# Redesigning a minibinder for a helicase-associated domain

The target was a helicase-associated domain-containing protein from the Terrabacteria group.

Target sequence, possibly a single domain of the protein: MLHLTPMEPGEDPPAPRTQADEWAANLRAAREYHNRHGHLQVPRKHTETVGGIDHKLGMFLDNARRRATKLTPERRAELDALGIRW

Starting minibinder: SIKEIKRRKYILQIAWVQINQIQFDLPDDKESEPYKIADAGLDILDDLILETDKELKAAIKAAQ

The predicted pose of the binder on its target:
């Protein structure tokens, strides 16, 4: 009678988006922007649509630059490969 | 435990996304107090996530 269902994030209900999910999605959006423009000089409020999904790419890049010293080497390298200016 | 560290990292990552969304919806005025407060929160969460990730990696290595 007194058994509670264990509630682990991501075990039963649809999982909310994590920071890692946001990174992967925005990196894809950054790649698409770079493919079209040849650079990542993205206006801060720019929204990039990929596969019908909107990504706040400008803010993503601005935040990455602002907190660049906190990026893992792997994430830093991903943006470097796309030609980000820090 | 590894499970508890993973759960803490997950919770921190969720919180990060929520504050990030709040900041995006604010007027684009980086000098406003709400914007600066949200930004400080993201900095704190970034640090907590990095520290939690270090703990997780150490715990996984110790369990190998």
């Amino acid at each position: 009678m007194l058994h509670l269902t264990p509630m682990e994030p991501g075990e039963d209900p649809p999982a909310p988006r994590t920071q890692a999910d946001e990174w992967a999605a925005n990196l894809r959006a950054a790649r698409e922007y770079h493919n079209r423009h040849g650079h990542l000089q993205v206006p801060r409020k720019h929204t990039e649509t990929v596969g019908g999904i909107d990504h706040k790419l400008g803010m993503f890049l601005d935040n990455a630059r602002r907190r660049a010293t906190k990026l893992t080497p792997e994430r830093r390298a991903e943006l470097d490969a796309l030609g980000i200016r820090w | 435990s590894i499970k508890e560290i993973k759960r803490r990292k997950y919770i921190l990552q969720i919180a990060w996304v929520q504050i990030n969304q709040i900041q995006f919806d604010l007027p684009d005025d980086k000098e406003s107090e709400p914007y600066k407060i949200a930004d400080a929160g993201l900095d704190i969460l970034d640090d907590l996530i990095l520290e939690t990730d270090k703990e997780l990696k150490a715990a996984i290595k110790a369990a190998q």

All structures and binding effects described here were predicted by a model, not measured in an experiment.

## Round 1: I14V

The change I14V, in the binder's first helix, left predicted binding about the same. Ile14 had rested against the target's Pro16 and Thr18, while the smaller valine reached only Pro16. Nearby, binder Val17 picked up a contact with target Arg17, perhaps offsetting the loss. The starting design remained the template, the best design so far and the basis for the next change.

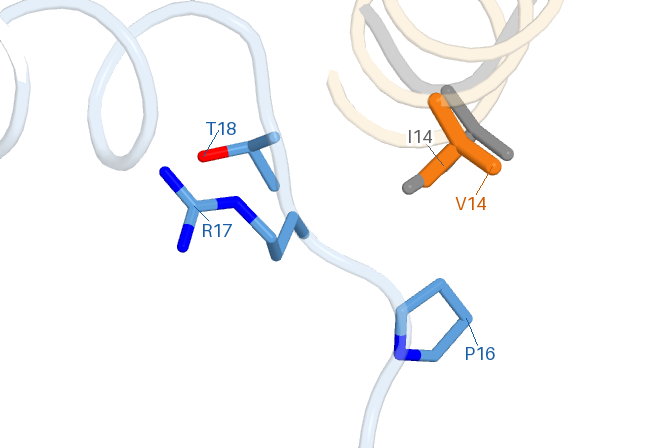
I14V beside target Pro16, Arg17 and Thr18, with the old side chain in gray, the new one in orange and target residues in blue. The close-ups each come from a single predicted structure, whose polar contacts are dashed; the text follows the consensus of the predictions, so the two can differ.

## Round 2: Q23H

Q23H, farther along the first helix, made no appreciable difference to the modelled interface. Gln23 had leaned on target Met59, whereas histidine only grazed Met59 and Asn63. Packing elsewhere shifted toward target Arg17 and Glu22 and away from Arg44 and Lys45, apparently an even trade. The template stayed as it was.

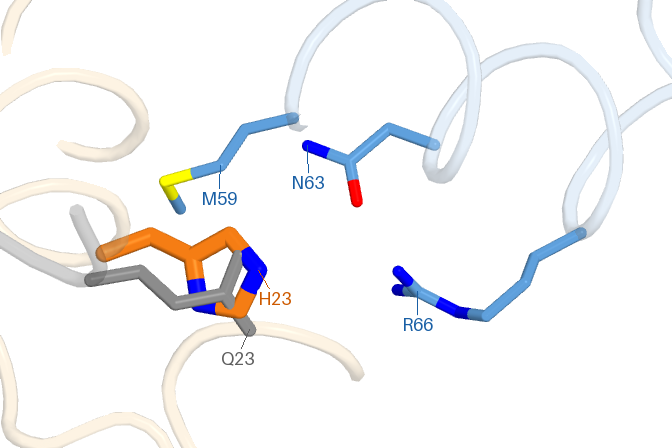
Q23H with target Met59, Asn63 and Arg66.

## Round 3: D47E

D47E, in the second helix, was predicted to impair binding. Asp47 had formed a salt bridge with target Lys70, but the glutamate variant could not be placed reliably on the target. Since the charge was unchanged, the longer side chain may have been a poorer fit. Aspartate stayed.

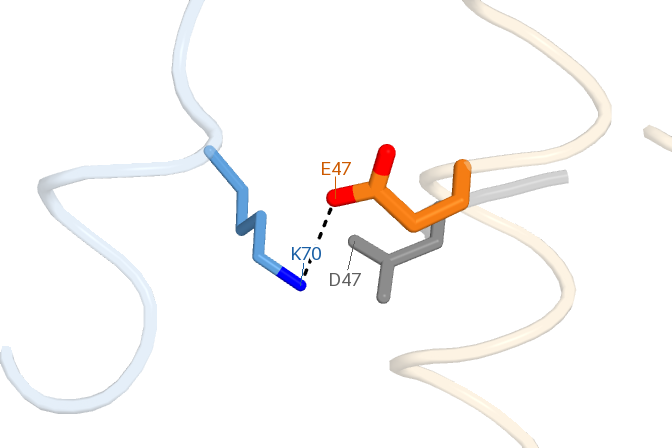
D47E with target Lys70.

## Round 4: Q21W

With Q21W in the first helix, the complex was predicted to be about as stable as before. Gln21 had only brushed target Lys56, and tryptophan reached across to Leu2 and Glu22. Binder Phe24 gained a backbone hydrogen bond to target Lys56, while binder Tyr35 lost its packing against target Arg44. The added bulk brought no evident net benefit and was not kept.

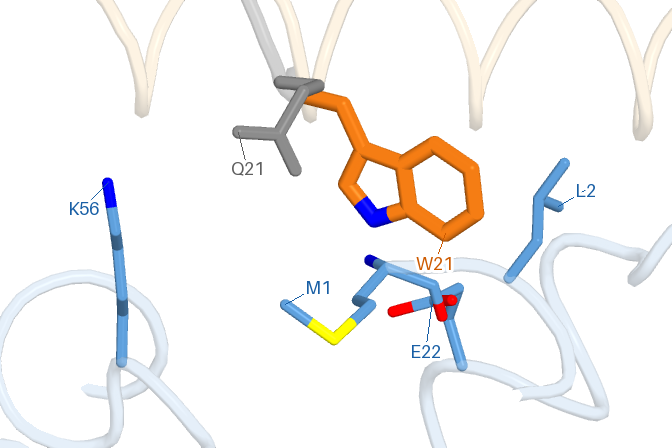
Q21W among target Met1, Leu2, Glu22 and Lys56.

## Round 5: I14V and D46L

Together, I14V and D46L were predicted to improve binding. Val14 again touched only target Pro16. In the second helix, Asp46 gave up a hydrogen bond to target Gln19 and a salt bridge with Arg67, and leucine instead lay against Arg67 and Lys70. Binder Asp39 also gained a backbone hydrogen bond to target Arg67.

Because I14V alone had been neutral, D46L was the likelier cause. Arginine and lysine carry their charges on long hydrocarbon stems, which can offer leucine a nonpolar surface. Both changes entered the template.

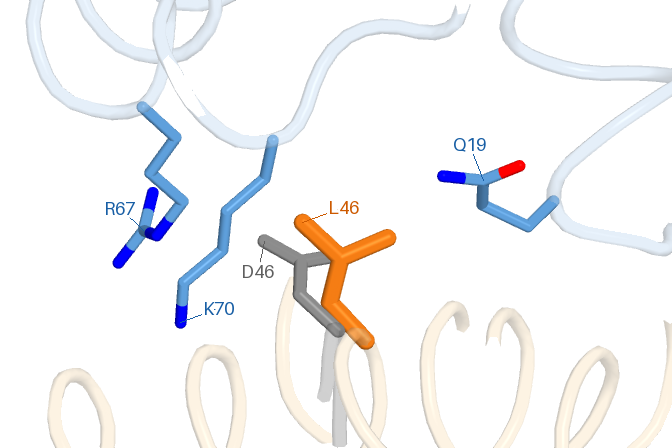
D46L with target Gln19, Arg67 and Lys70.

## Round 6: D28W

The modelled interface deteriorated with D28W, in the loop between the binder's helices. Asp28 had paired with the charge of target Arg44 and rested against Lys45, but tryptophan found no lasting partner. Binder Asn20 also lost its hydrogen bond to target Asn63. A small acid probably suited this basic target loop better, and Asp28 was retained.

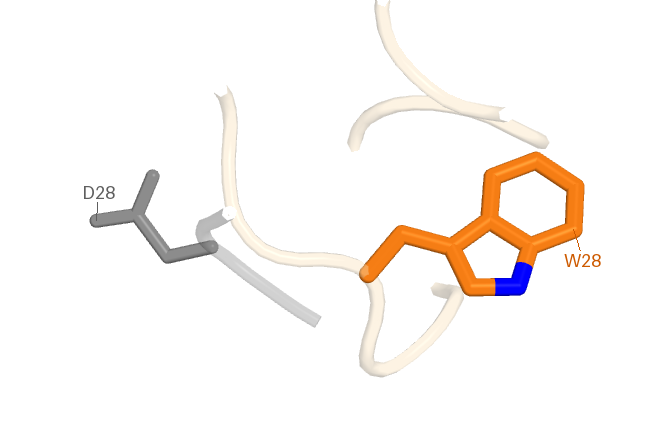
D28W, with the old binder laid onto the new pose and no target residue close enough to draw.

## Round 7: V17A and D39R

V17A and D39R were predicted to destabilize the complex severely. In the template, Val17 of the first helix sat against target Arg17, Thr18 and Glu22, while Asp39 of the second formed salt bridges with Arg66 and Arg67. The variant had no dependable binding position. Alanine may have removed useful packing, and arginine may have been repelled by the target's arginines, but the effects could not be separated. Neither change was kept.

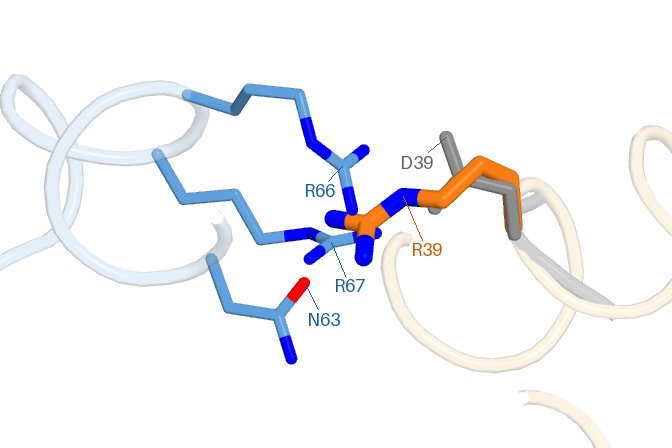
D39R laid onto the earlier design's pose, near target Asn63, Arg66 and Arg67.

## Round 8: D39W

D39W on its own was predicted to impair binding greatly. It removed the acid that had paired with target Arg66 and Arg67, and again the model could not settle on an arrangement for the complex. A positive charge was therefore not needed to upset this site: losing the negative one, adding bulk, or both seemed sufficient. The template kept Asp39.

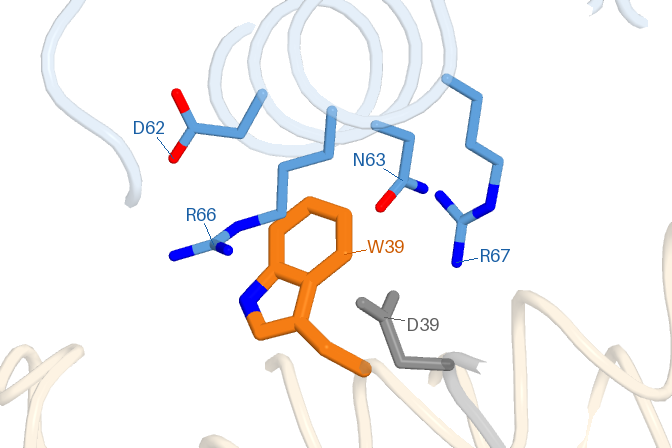
D39W with target Asp62, Asn63, Arg66 and Arg67.

## Round 9: Q21D

Q21D was predicted to stabilize the complex substantially. Where glutamine had hardly reached target Lys56, aspartate formed salt bridges with Lys56 and Arg17. Binder Gln13 also gained a hydrogen bond to the backbone of target Ala20, although binder Leu42 eased away from target Arg67. Given the neutral result for tryptophan, this position appeared to reward complementary charge more than size. Q21D joined the template.

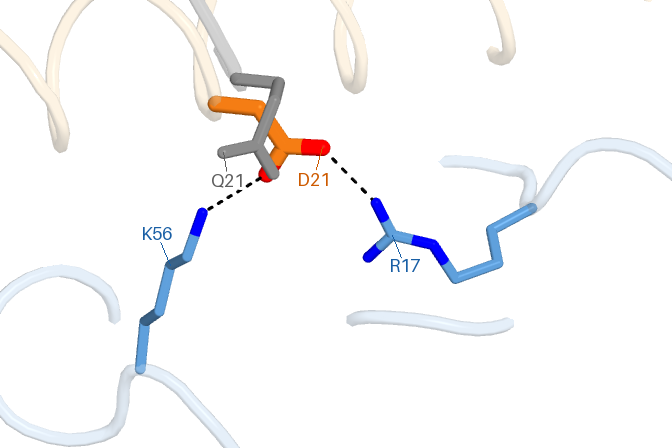
Q21D with target Arg17 and Lys56.

## Round 10: Q23M and L42F

Combining Q23M with L42F made the modelled interface deteriorate sharply. Methionine only skimmed target Arg44 and Met59, loosening the contact glutamine had made with Met59. In the second helix, Phe42 pressed against target Asn63 and Arg67, where leucine had scarcely reached Arg67. Binder Gln13 lost its bond to the backbone of target Ala20. These mixed shifts did not clearly explain so large a setback, and both changes were dropped.

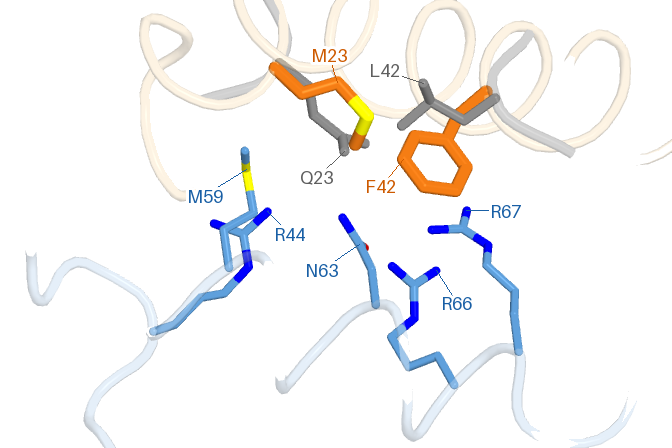
L42F and Q23M with target Arg44, Met59, Asn63, Arg66 and Arg67.

## Round 11: Q13Y and Y35H

The pair Q13Y and Y35H left predicted binding essentially unchanged. In the first helix, Tyr13 kept glutamine's contact with target Gln19 but not those with Thr18 and Ala20. In the second, His35 lost tyrosine's hydrogen bond to target Arg44 and most of its packing there.

The binder also shifted, bringing its Lys3, Arg7 and Tyr10 to target Asp12, Met7 and Pro13, respectively. Those new contacts may have compensated, but the template was not replaced.

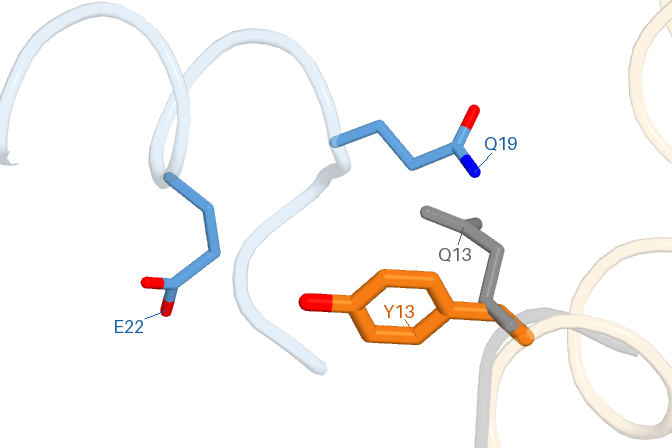
Q13Y near target Gln19 and Glu22, with the old binder laid onto the new pose.

## Round 12: W16E

W16E, in the first helix, was predicted to destabilize the complex. Trp16 had lain against target Gln19, whereas glutamate made no persistent contact. The binder moved, its Tyr10 leaving target Thr18 for Thr5, Met7 and Pro14, and its Gln13 letting go of target Thr18 and Ala20. The large ring may have helped seat this helix, and it stayed in the template.

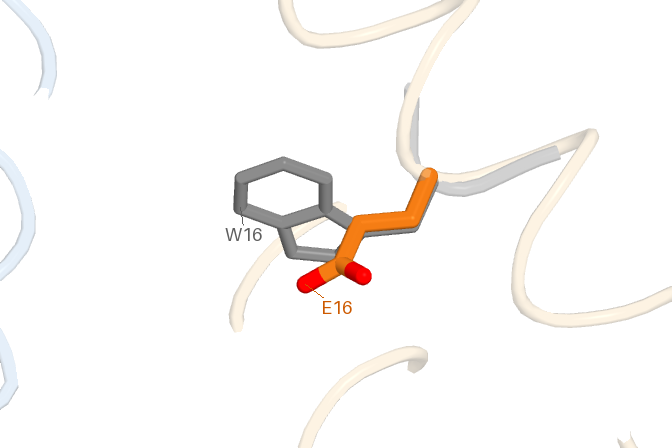
W16E, with the old binder laid onto the new pose and no target residue near enough to show.

## Round 13: Q13I and D39N

Q13I with D39N was predicted to impair binding severely. Isoleucine held none of glutamine's contacts with target Thr18, Gln19 and Ala20. Asn39 still engaged target Arg66 and Arg67, but through hydrogen bonds in place of salt bridges. The binder shifted, and its Tyr10, Val14 and Trp16 lost their usual partners. Either the missing charge or the loosened first helix could have been responsible, and neither change was carried forward.

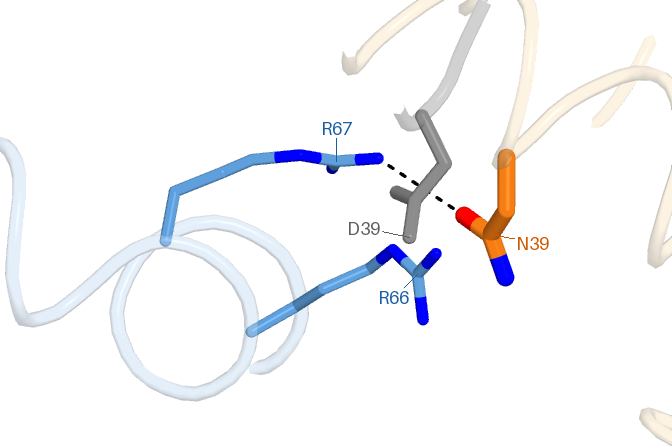
D39N with target Arg66 and Arg67.

## Round 14: D47P

With D47P, the modelled interface deteriorated greatly. The salt bridge to target Lys70 disappeared, and binder Leu46 and Leu50 lost their hold on that same lysine. Proline lacks both the charge and the backbone hydrogen that a helix uses for bonding, so it may have distorted this stretch as well. Asp47 remained.

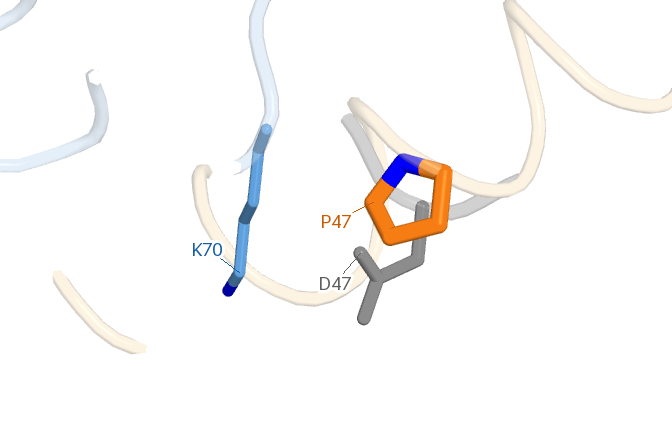
D47P beside target Lys70.

## Round 15: Q23H

Q23H, tried again on the updated template, was predicted to improve binding. This time histidine preserved glutamine's packing against target Met59 and added a hydrogen bond to Arg44. Binder Leu42 returned to target Arg67. Binder Lys30 moved away from the like charge of target Arg44, though it also lost a salt bridge with Asp62.

The same change had been neutral in round 2, before I14V, D46L and Q21D were present, suggesting that its value depended on the surrounding design. His23 became part of the template.

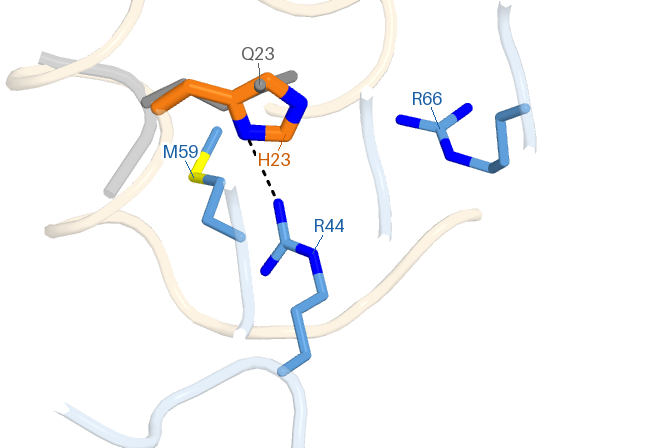
Q23H with target Arg44, Met59 and Arg66.

## Round 16: D21E and H23Y

D21E and H23Y together were predicted to destabilize the complex strongly. Glu21 kept the salt bridge with target Arg17 but lost that with Lys56. Tyr23 stayed against target Met59 but hydrogen-bonded to Arg66 instead of Arg44. Binder Asn20, Phe24 and Asp43 also lost packing. Both replacements were longer and may have disturbed a close fit, though neither was tested alone. The template was unchanged.

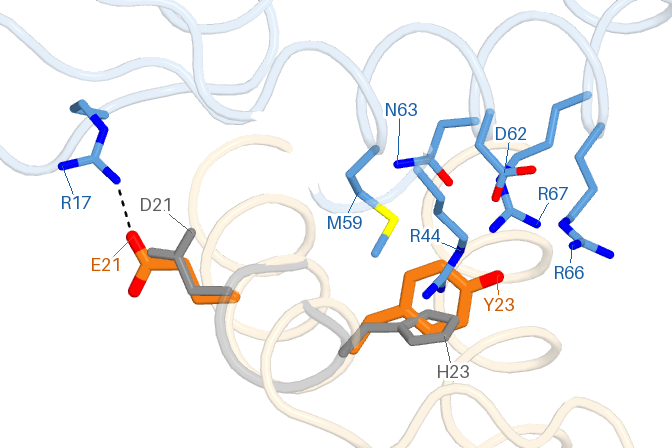
H23Y and D21E with target residues including Arg17, Arg44, Met59 and Arg66.

## Round 17: D21Y

D21Y was predicted to impair binding by a wide margin. Tyrosine could not replace aspartate's salt bridges with target Arg17 and Lys56, and the binder's placement became uncertain. Tryptophan had been tolerated here in round 4, but it had displaced a nearly idle glutamine, so the lost charge was the likelier problem. Asp21 was kept.

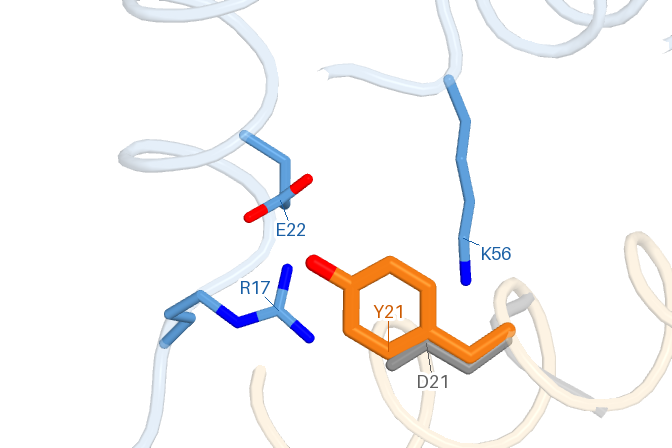
D21Y laid onto the earlier design's pose, near target Arg17, Glu22 and Lys56.

## Round 18: W16N

The modelled interface deteriorated severely with W16N. Asparagine did not maintain tryptophan's contact with target Gln19. The losses spread along the helix: binder Gln13 released target Ala20, and binder Val17 and Asp21 parted from target Arg17. As with glutamate, a smaller polar side chain seemed unable to support its neighbours, and the change was discarded.

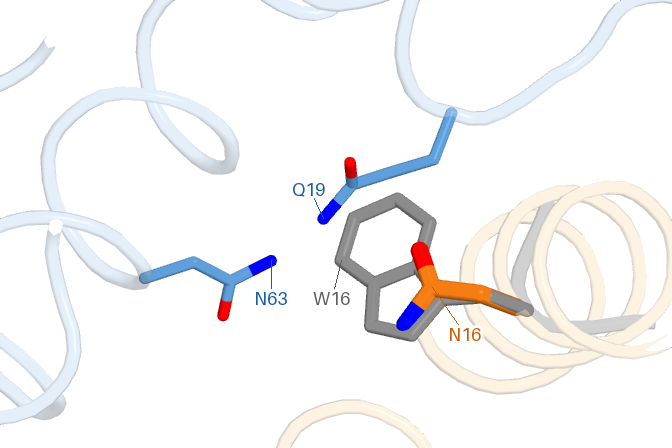
W16N with target Gln19 and Asn63.

## The final design

The best design was the template from round 15, carrying I14V, Q21D, Q23H and D46L. It was predicted to bind far better than the starting design, and its interface was modelled with confidence.

Final sequence: SIKEIKRRKYILQVAWVQINDIHFDLPDDKESEPYKIADAGLDILLDLILETDKELKAAIKAAQ

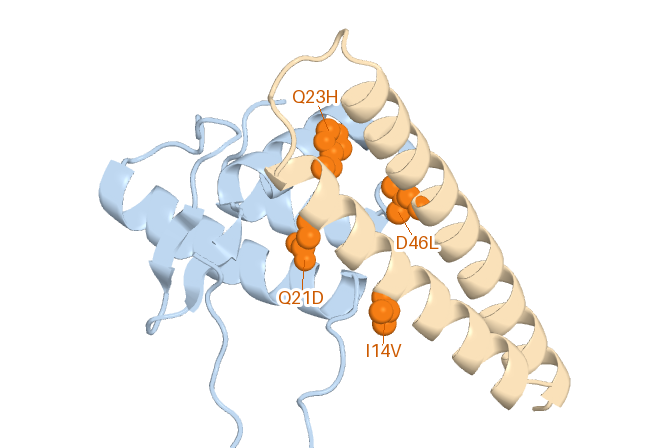
The whole final complex, with the target in pale blue, the binder in pale orange and side chains that differ from the start as orange spheres.

## What this target wants from a binder

The predictions favored short acidic side chains facing the target's basic residues: binder Asp21 at target Arg17 and Lys56, Asp28 at Arg44, Asp39 at Arg66 and Arg67, and Asp47 at Lys70. Binder Asp43 also paired with target Arg67 and Lys70, but was never varied.

Around those charges, they favored close packing. Binder position 46 appeared to do better with leucine against target Arg67 and Lys70 than with an acid. On the binder's first helix, Trp16 supplied a broad ring against target Gln19, and His23, in the later template, linked target Met59 and Arg44. Binder Gln13, Val17, Asn20 and Phe24 lined the same face, although their individual contributions were not isolated. Position 14 accepted isoleucine or valine.

The predictions argued against aromatic replacements for binder Asp21, Asp28 or Asp39, smaller polar residues at position 16, and proline at position 47. Even glutamate fared worse than aspartate at 47, suggesting that a binder should match this target in side-chain length as well as charge.